The target was a protein-tyrosine-phosphatase from Alphaproteobacteria.

Target sequence: MATTILFVCNDNAGLSPMAEACLNAISDGSVRAFSAGLVPASHLAPATARVLAENGIPAGGLAPKSWELFALPHAPSPDMVIALGPDVEDTPVDVWPWPTRHARWAVEPGRSTMSPIEQARKTFSALRRDIEQRFAGCRSVTGAWRQSA

Starting minibinder sequence: MSRRSKPPSEAELNRRLDRLLEKLRRGGPENRPAIVRELKEIAKAKGYEDAREDDPDVDPGIRRLYQELIYQ

The predicted pose of the binder on its target:
Amino acid sequence: MATTILFVCNDNAGLSPMAEACLNAISDGSVRAFSAGLVPASHLAPATARVLAENGIPAGGLAPKSWELFALPHAPSPDMVIALGPDVEDTPVDVWPWPTRHARWAVEPGRSTMSPIEQARKTFSALRRDIEQRFAGCRSVTGAWRQSA
Amino acid sequence: MSRRSKPPSEAELNRRLDRLLEKLRRGGPENRPAIVRELKEIAKAKGYEDAREDDPDVDPGIRRLYQELIYQ
């Protein structure tokens, strides 16, 4: 059975959809990812959608959604919840119906001189590299993203 | 939800699921917490309180709502 990862940020409109997309693009089926927000936005940030398109990743299935959905019956319950960045509050630990690990990943802050698209491209590249390193044992040989040297 | 006097019928629960799906499609994000709460209550009333993702008896209406809410 695939290990389920839930990436969480505040609005589910930038970081966490990118992380979901990155992990699912390289996975050999042993791991799958979803993403959610504490206070989800109405739609993906335009810069996020553009960066995903630039990398051949469809935006379908990435619309912002509440973390609470993953605690409902029949939902894909996470084995691991990963908070992206220092400012995201942890989800309550007692709401998950099954044992769930919690982790927090550092996220580089944006610089005031970058446009939103420049920041999104840089963030995507860094996140992809980090995910490829952390999940190296779960990669597909035919994945869209080649293993970096 | 309202205080229970007798269990709602399957048909009534299915109508509630249909209304939730319409509410989700027509409403903004502020409606989502109420939709999630009612979906949880409907799942409980249908006997799915402890159901897991891979349980074979998934309700078709619940699956449609998950498709919209999670998988899109």

All structures, and all judgments of whether a change helped or harmed binding, were computed rather than measured.

The first variant combined Tyr66Phe and Leu69Asp in the binder's third helix. Tyr66 had packed against target residues Leu72 to Ala75 and hydrogen-bonded to the Pro73 backbone, while binder Leu69 had met the target's own Leu69. Predicted binding was greatly reduced, and the starting design remained the current lead. No reliable complex emerged. Losing the hydroxyl, placing a charge against leucine, or both may have been responsible.

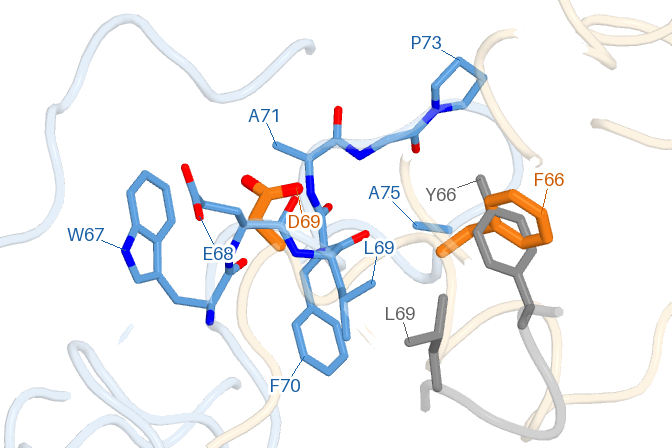
Tyr66Phe and Leu69Asp overlaid on the earlier pose near target Trp67 to Pro73 and Ala75, with old side chains gray, new ones orange and target residues blue. Throughout, dashed lines are the polar contacts of just the one model drawn; a bond that most other predictions lack is treated as absent in the text.

Leu39Asn and Asp54Ala came next. Leu39, in the second helix, had rested on target Leu72, and loop residue Asp54 had only grazed target Met1. The variant was predicted to bind far worse and was dropped. Its placement was uncertain, plausibly because a polar amide suited the leucine contact poorly.

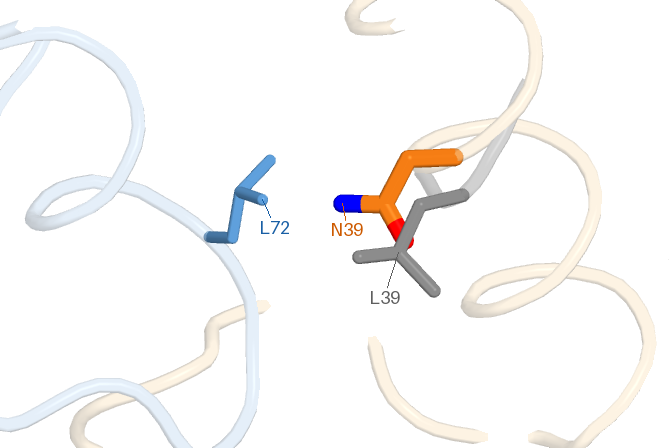
Leu39Asn overlaid on the earlier pose beside target Leu72.

Tyr48Leu was paired with Tyr66His. Tyr48, in the loop after the second helix, had lain against target His74, and Tyr66 against the Leu72 to Ala75 stretch. Binding was expected to increase greatly, and this variant became the current lead. Leu48 only brushed target Pro73 and His74. His66 stopped packing on Pro73 but kept the hydrogen bond to its backbone, and binder Ile62 gained contact with His74. Smaller side chains may have let the binder settle around His74, although neither substitution was tested alone.

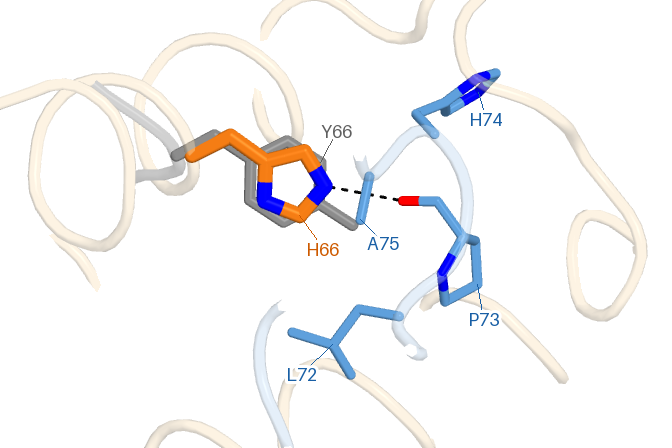
Tyr66His with target Leu72, Pro73, His74 and Ala75.

The next variant carried Leu21Glu and His66Tyr. Leu21, in the first helix, had no stable target contact, whereas His66 had touched target Leu72, His74 and Ala75 and bonded to Pro73. Predicted affinity was severely compromised, and the pair was discarded. Tyr66 retained only the His74 contact. At the binder's C-terminus, Tyr71 left target Pro76, and Gln72 lost its contact with target Gly61 and its hydrogen bond to the Ala63 backbone, suggesting a shift of the third helix.

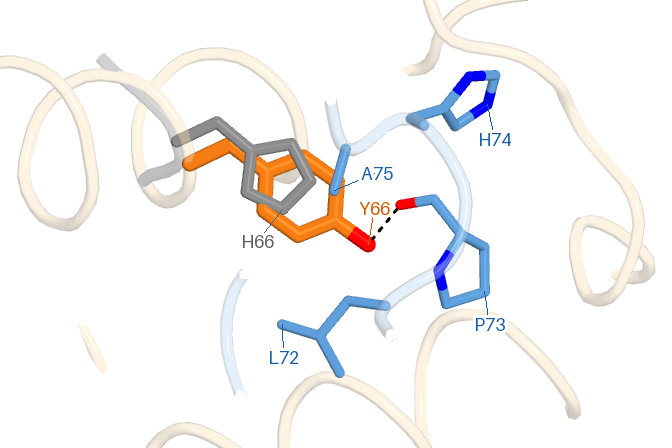
His66Tyr beside target residues Leu72 to Ala75.

His66Tyr was then combined with Lys23Met and Lys40Arg. Lys23 had made no lasting target contact, Lys40 had packed on target Leu72, and His66 had sat along Leu72 to Ala75. All told, the variant was modelled to bind more strongly, and all three substitutions were carried forward. Arg40 kept the Leu72 contact and added a salt bridge to target Glu68, while Met23 made no steady contact. This time Tyr66 preserved the histidine's interactions, so tyrosine was not inherently unsuitable. Arginine's longer reach was a plausible, though not isolated, source of the gain.

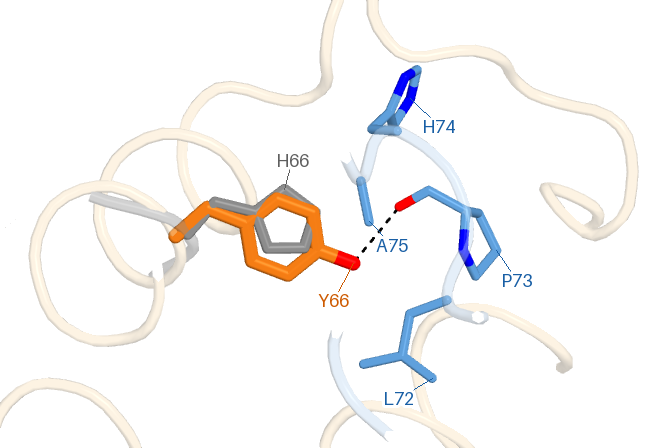
His66Tyr among target Leu72, Pro73, His74 and Ala75.

Ala51Thr and Val58Asn altered the binder's loop. Both original residues had packed on target His74, and Ala51 had also formed a backbone-to-backbone hydrogen bond with it. A large impairment was predicted, and the current lead was kept. No dependable pose was found. Branched threonine may have crowded the backbone pairing, or asparagine may have weakened the nonpolar cover over the ring.

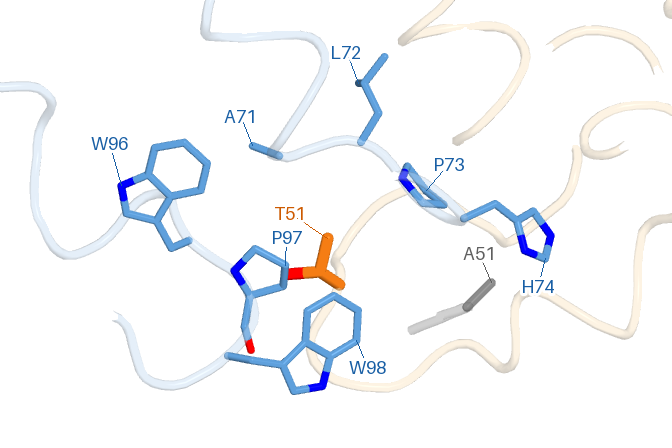
Ala51Thr overlaid on the earlier pose near target Ala71 to His74 and Trp96 to Trp98.

Ala51Glu was tested with Glu53Tyr. Ala51 had adjoined target His74, while Glu53 had formed a salt bridge with target Arg32 and packed on Ala75 and Pro76. Computed binding was sharply reduced, and neither was retained. The complex could not be modelled with confidence. Tyrosine could not supply the charge pairing, and glutamate was probably too large for position 51.

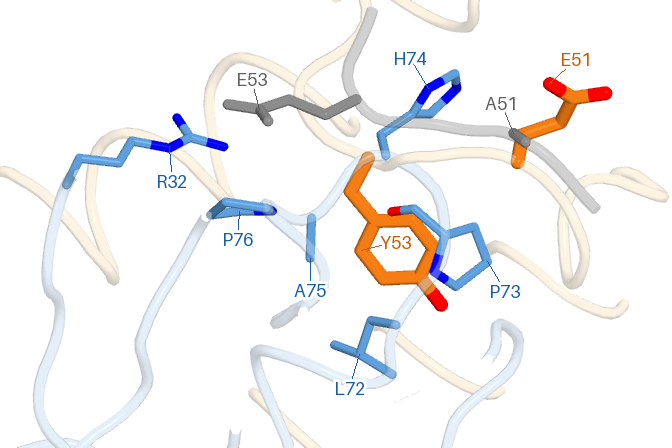
Glu53Tyr and Ala51Glu overlaid on the earlier pose near target Arg32 and Leu72 to Pro76.

Ala51Ser and Arg52Lys followed. Both original residues had hydrogen-bonded to target His74 through their backbones, and Arg52 had also leaned on target Trp98. The variant was predicted to bind much worse and was set aside. Ser51 and Lys52 kept these interactions, but the C-terminal links to target Pro76, Gly61 and the Ala63 backbone were lost. The local contacts did not explain that distant effect.

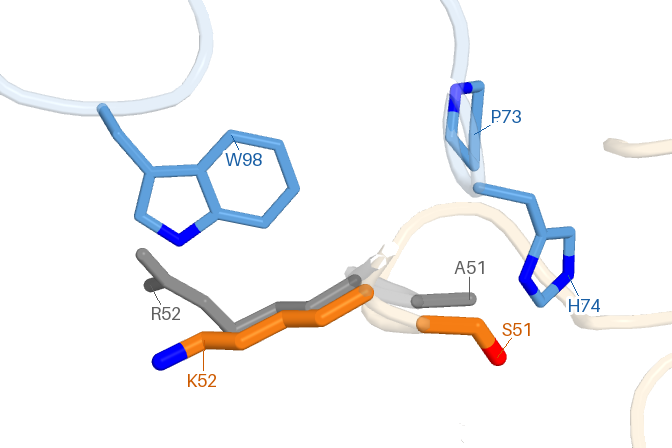
Ala51Ser and Arg52Lys with target Pro73, His74 and Trp98.

Arg52Tyr was combined with Ile70Phe. Arg52 had engaged target His74 and Trp98, and Ile70, in the third helix, had nestled among target Phe34, Leu69, Phe70 and Pro76. Binding was expected to fall far below that of the current lead, which stayed in place. No credible binding mode was obtained. Phenylalanine may have overfilled the hydrophobic hollow, or tyrosine may have fitted poorly beside Trp98.

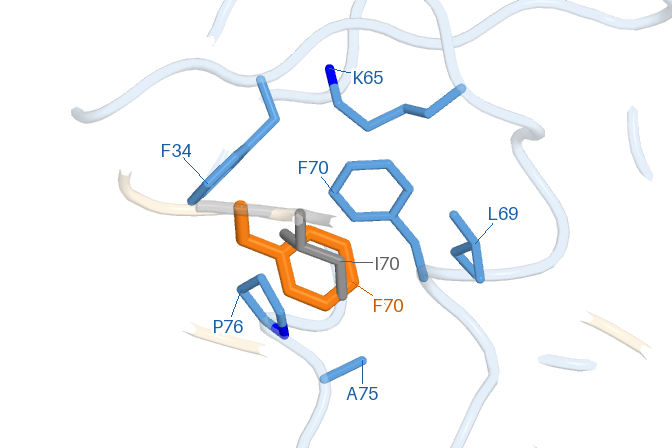
Ile70Phe with target Phe34, Lys65, Leu69, Phe70, Ala75 and Pro76.

Leu48Val and Glu49Gln changed adjacent loop positions. Leu48 had packed on target Pro73, which Glu49 had only skimmed. Predicted affinity was heavily compromised, and the variant was abandoned. Val48 made only marginal contact with Pro73 and His74, Gln49 remained peripheral, and the same C-terminal links disappeared. Valine may have been too short to support the loop against Pro73.

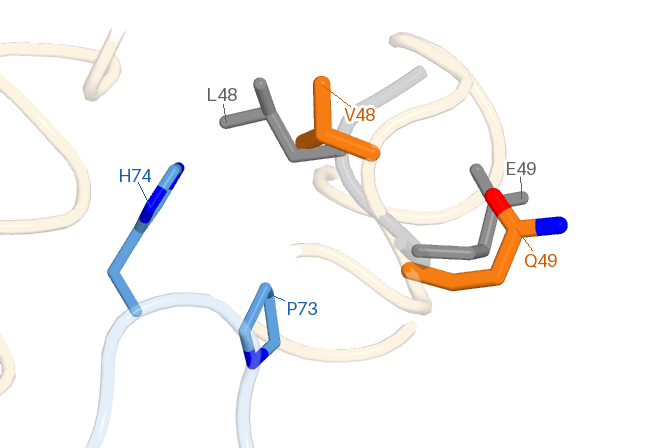
Leu48Val and Glu49Gln beside target Pro73 and His74.

Leu21Glu reappeared alongside Val58Ile. Leu21 had lacked a steady target contact, and Val58 had touched target His74. Overall, the variant was computed to bind more strongly and became the current lead. Glu21 also made no steady contact. Ile58 packed on His74, while binder Ile62 no longer did. The extra carbon may have improved the fit against the ring, although a contribution from Glu21 could not be excluded.

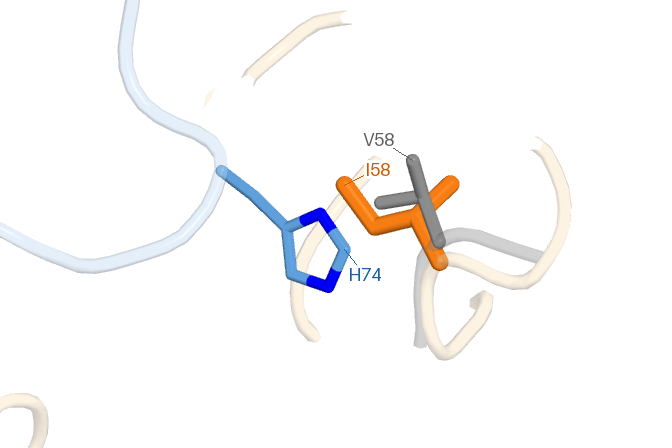
Val58Ile against target His74.

Arg40Lys, Leu48Tyr and Ile58Val together restored three starting residues. Arg40 had contacted target Glu68 and Leu72, Leu48 had met Pro73, and Ile58 had met His74. The predicted result was a large impairment, so the reversions were not kept. Lys40 still packed on Leu72 but formed no salt bridge. Tyr48 touched Pro73 and His74, Val58 touched His74, and binder Tyr66 regained packing on Pro73. The added packing apparently did not compensate, which supported Arg40, Leu48 and Ile58 as a group.

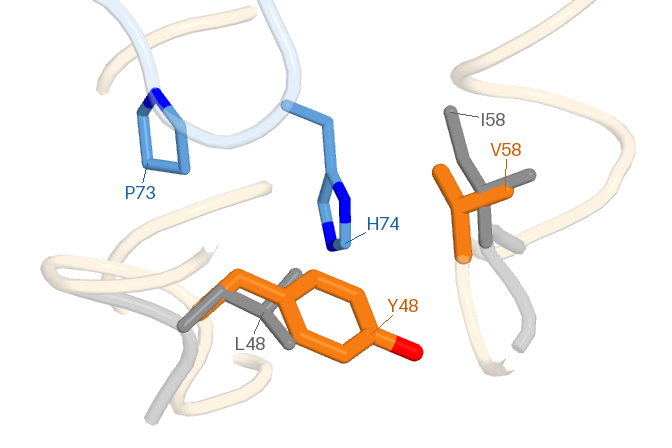
Leu48Tyr and Ile58Val with target Pro73 and His74.

Another variant carried Pro29Glu, Asp50Tyr and Leu69Met. Pro29, in the second helix, had rested on target Ser42, loop residue Asp50 had grazed target Trp98, and Leu69 had faced target Leu69. Predicted binding was reduced, and the current lead was unchanged. Glu29 and Met69 kept their predecessors' partners. Tyr50 hydrogen-bonded to the target's Ala71 backbone and packed on Leu72, Pro73 and Pro97. Binder Leu48 and Glu49 now engaged target His74, and Arg52 reached target Met1, but Ala51 left His74 and Arg52 lost its bond to it. The loop appeared to have slipped out of register, at a cost exceeding the value of its new contacts.

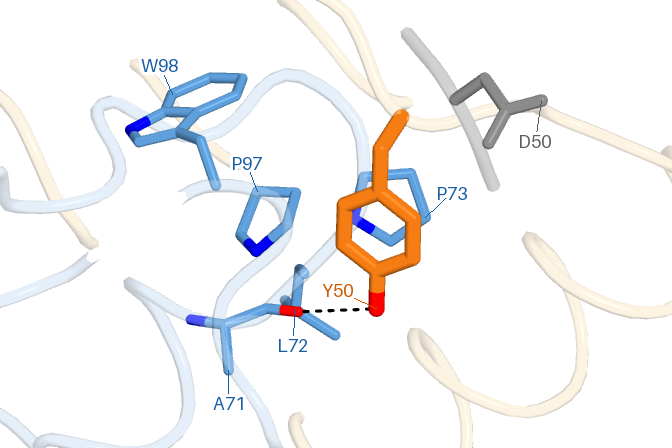
Asp50Tyr with target Ala71, Leu72, Pro73, Pro97 and Trp98.

Val36Phe was paired with Asp50Ile. Val36, in the second helix, had packed on target Leu69, and Asp50 had lain at the edge of target Trp98. The variant was expected to bind far worse and was not pursued. Phe36 spread across target Glu68, Leu69 and Leu72, and Ile50 met target Pro97. These broader contacts did not explain the decline, though crowding by the ring or loss of a loop-stabilizing aspartate was possible.

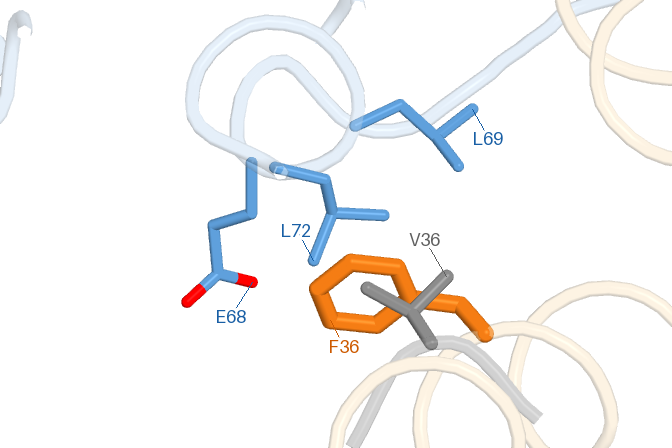
Val36Phe with target Glu68, Leu69 and Leu72.

Pro29Thr, Arg52Tyr and Tyr71Leu were introduced together. Pro29 had touched target Ser42, Arg52 had engaged His74 and Trp98, and Tyr71 had lain against Phe34 and Pro76. Predicted binding decreased steeply, and none was adopted. As with the earlier Tyr52 variant, no trustworthy pose emerged. This cast suspicion on that substitution, though losing the aromatic ring at position 71 may also have mattered.

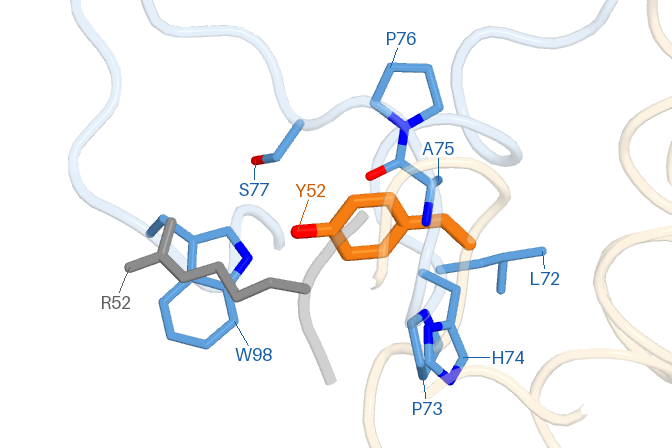
Arg52Tyr overlaid on the earlier pose near target Leu72 to Ser77 and Trp98.

Leu39Thr, Ala51Val and Gln72Trp were also combined. Leu39 had packed on target Leu72 and Ala51 on His74. Terminal Gln72 had contacted target Gly61 and Ala63 and hydrogen-bonded to the Leu62 and Ala63 backbones. Computed affinity was severely compromised, and the variant was discarded. Its position on the target was unresolved. Reduced hydrophobic packing at position 39, crowding at 51 and disrupted hydrogen bonding at 72 were all plausible causes.

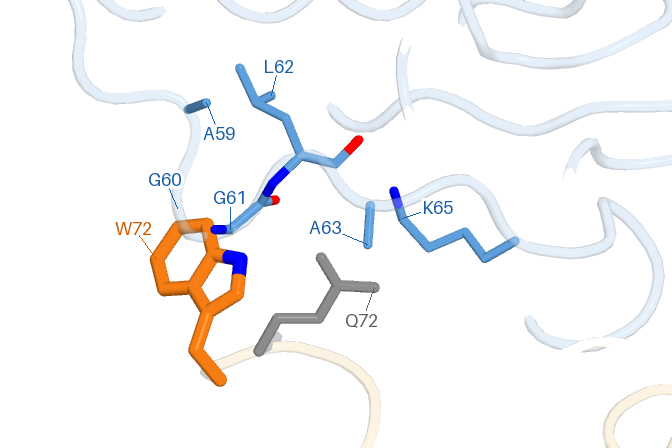
Gln72Trp overlaid on the earlier pose near target Ala59 to Ala63 and Lys65.

The best design overall carried Leu21Glu, Lys23Met, Lys40Arg, Tyr48Leu and Val58Ile. It had a confidently modelled interface and was predicted to bind far better than the starting design.

Final sequence: MSRRSKPPSEAELNRRLDRLEEMLRRGGPENRPAIVRELREIAKAKGLEDAREDDPDIDPGIRRLYQELIYQ

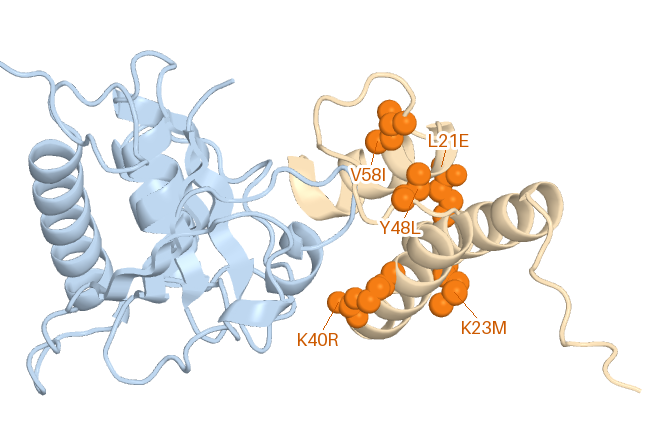
The final complex, with the target pale blue, the binder pale orange and side chains that differ from the start as orange spheres.

The predictions favored a binder wrapped around the target's Glu68 to Pro76 segment. Aliphatic side chains at binder positions 36, 39 and 69 covered target Leu69 and Leu72, Ala43 and Leu48 met Pro73, and Ile70 filled the hollow by Phe34 and Phe70, with Tyr71 alongside. Target His74 was held by the backbones of a small Ala51 and of Arg52, with Ile58 against it. Position 66 suited a ring able to hydrogen-bond to the Pro73 backbone, either tyrosine or histidine depending on context. At the margins, the favored residues were Arg40 opposite target Glu68, Glu53 opposite target Arg32, and Gln72 against the target's Leu62 and Ala63 backbone.

Because substitutions were always tested in groups, the cautions were inferences. The predictions disfavored polar residues at binder positions 39, 58 and 69, anything larger than alanine at 51, replacement of Arg52 or Glu53, and added bulk at 36, 50, 70 or 72. Preserving the backbone pairing with target His74 and the binder's C-terminal contacts appeared to matter more than enlarging the interface.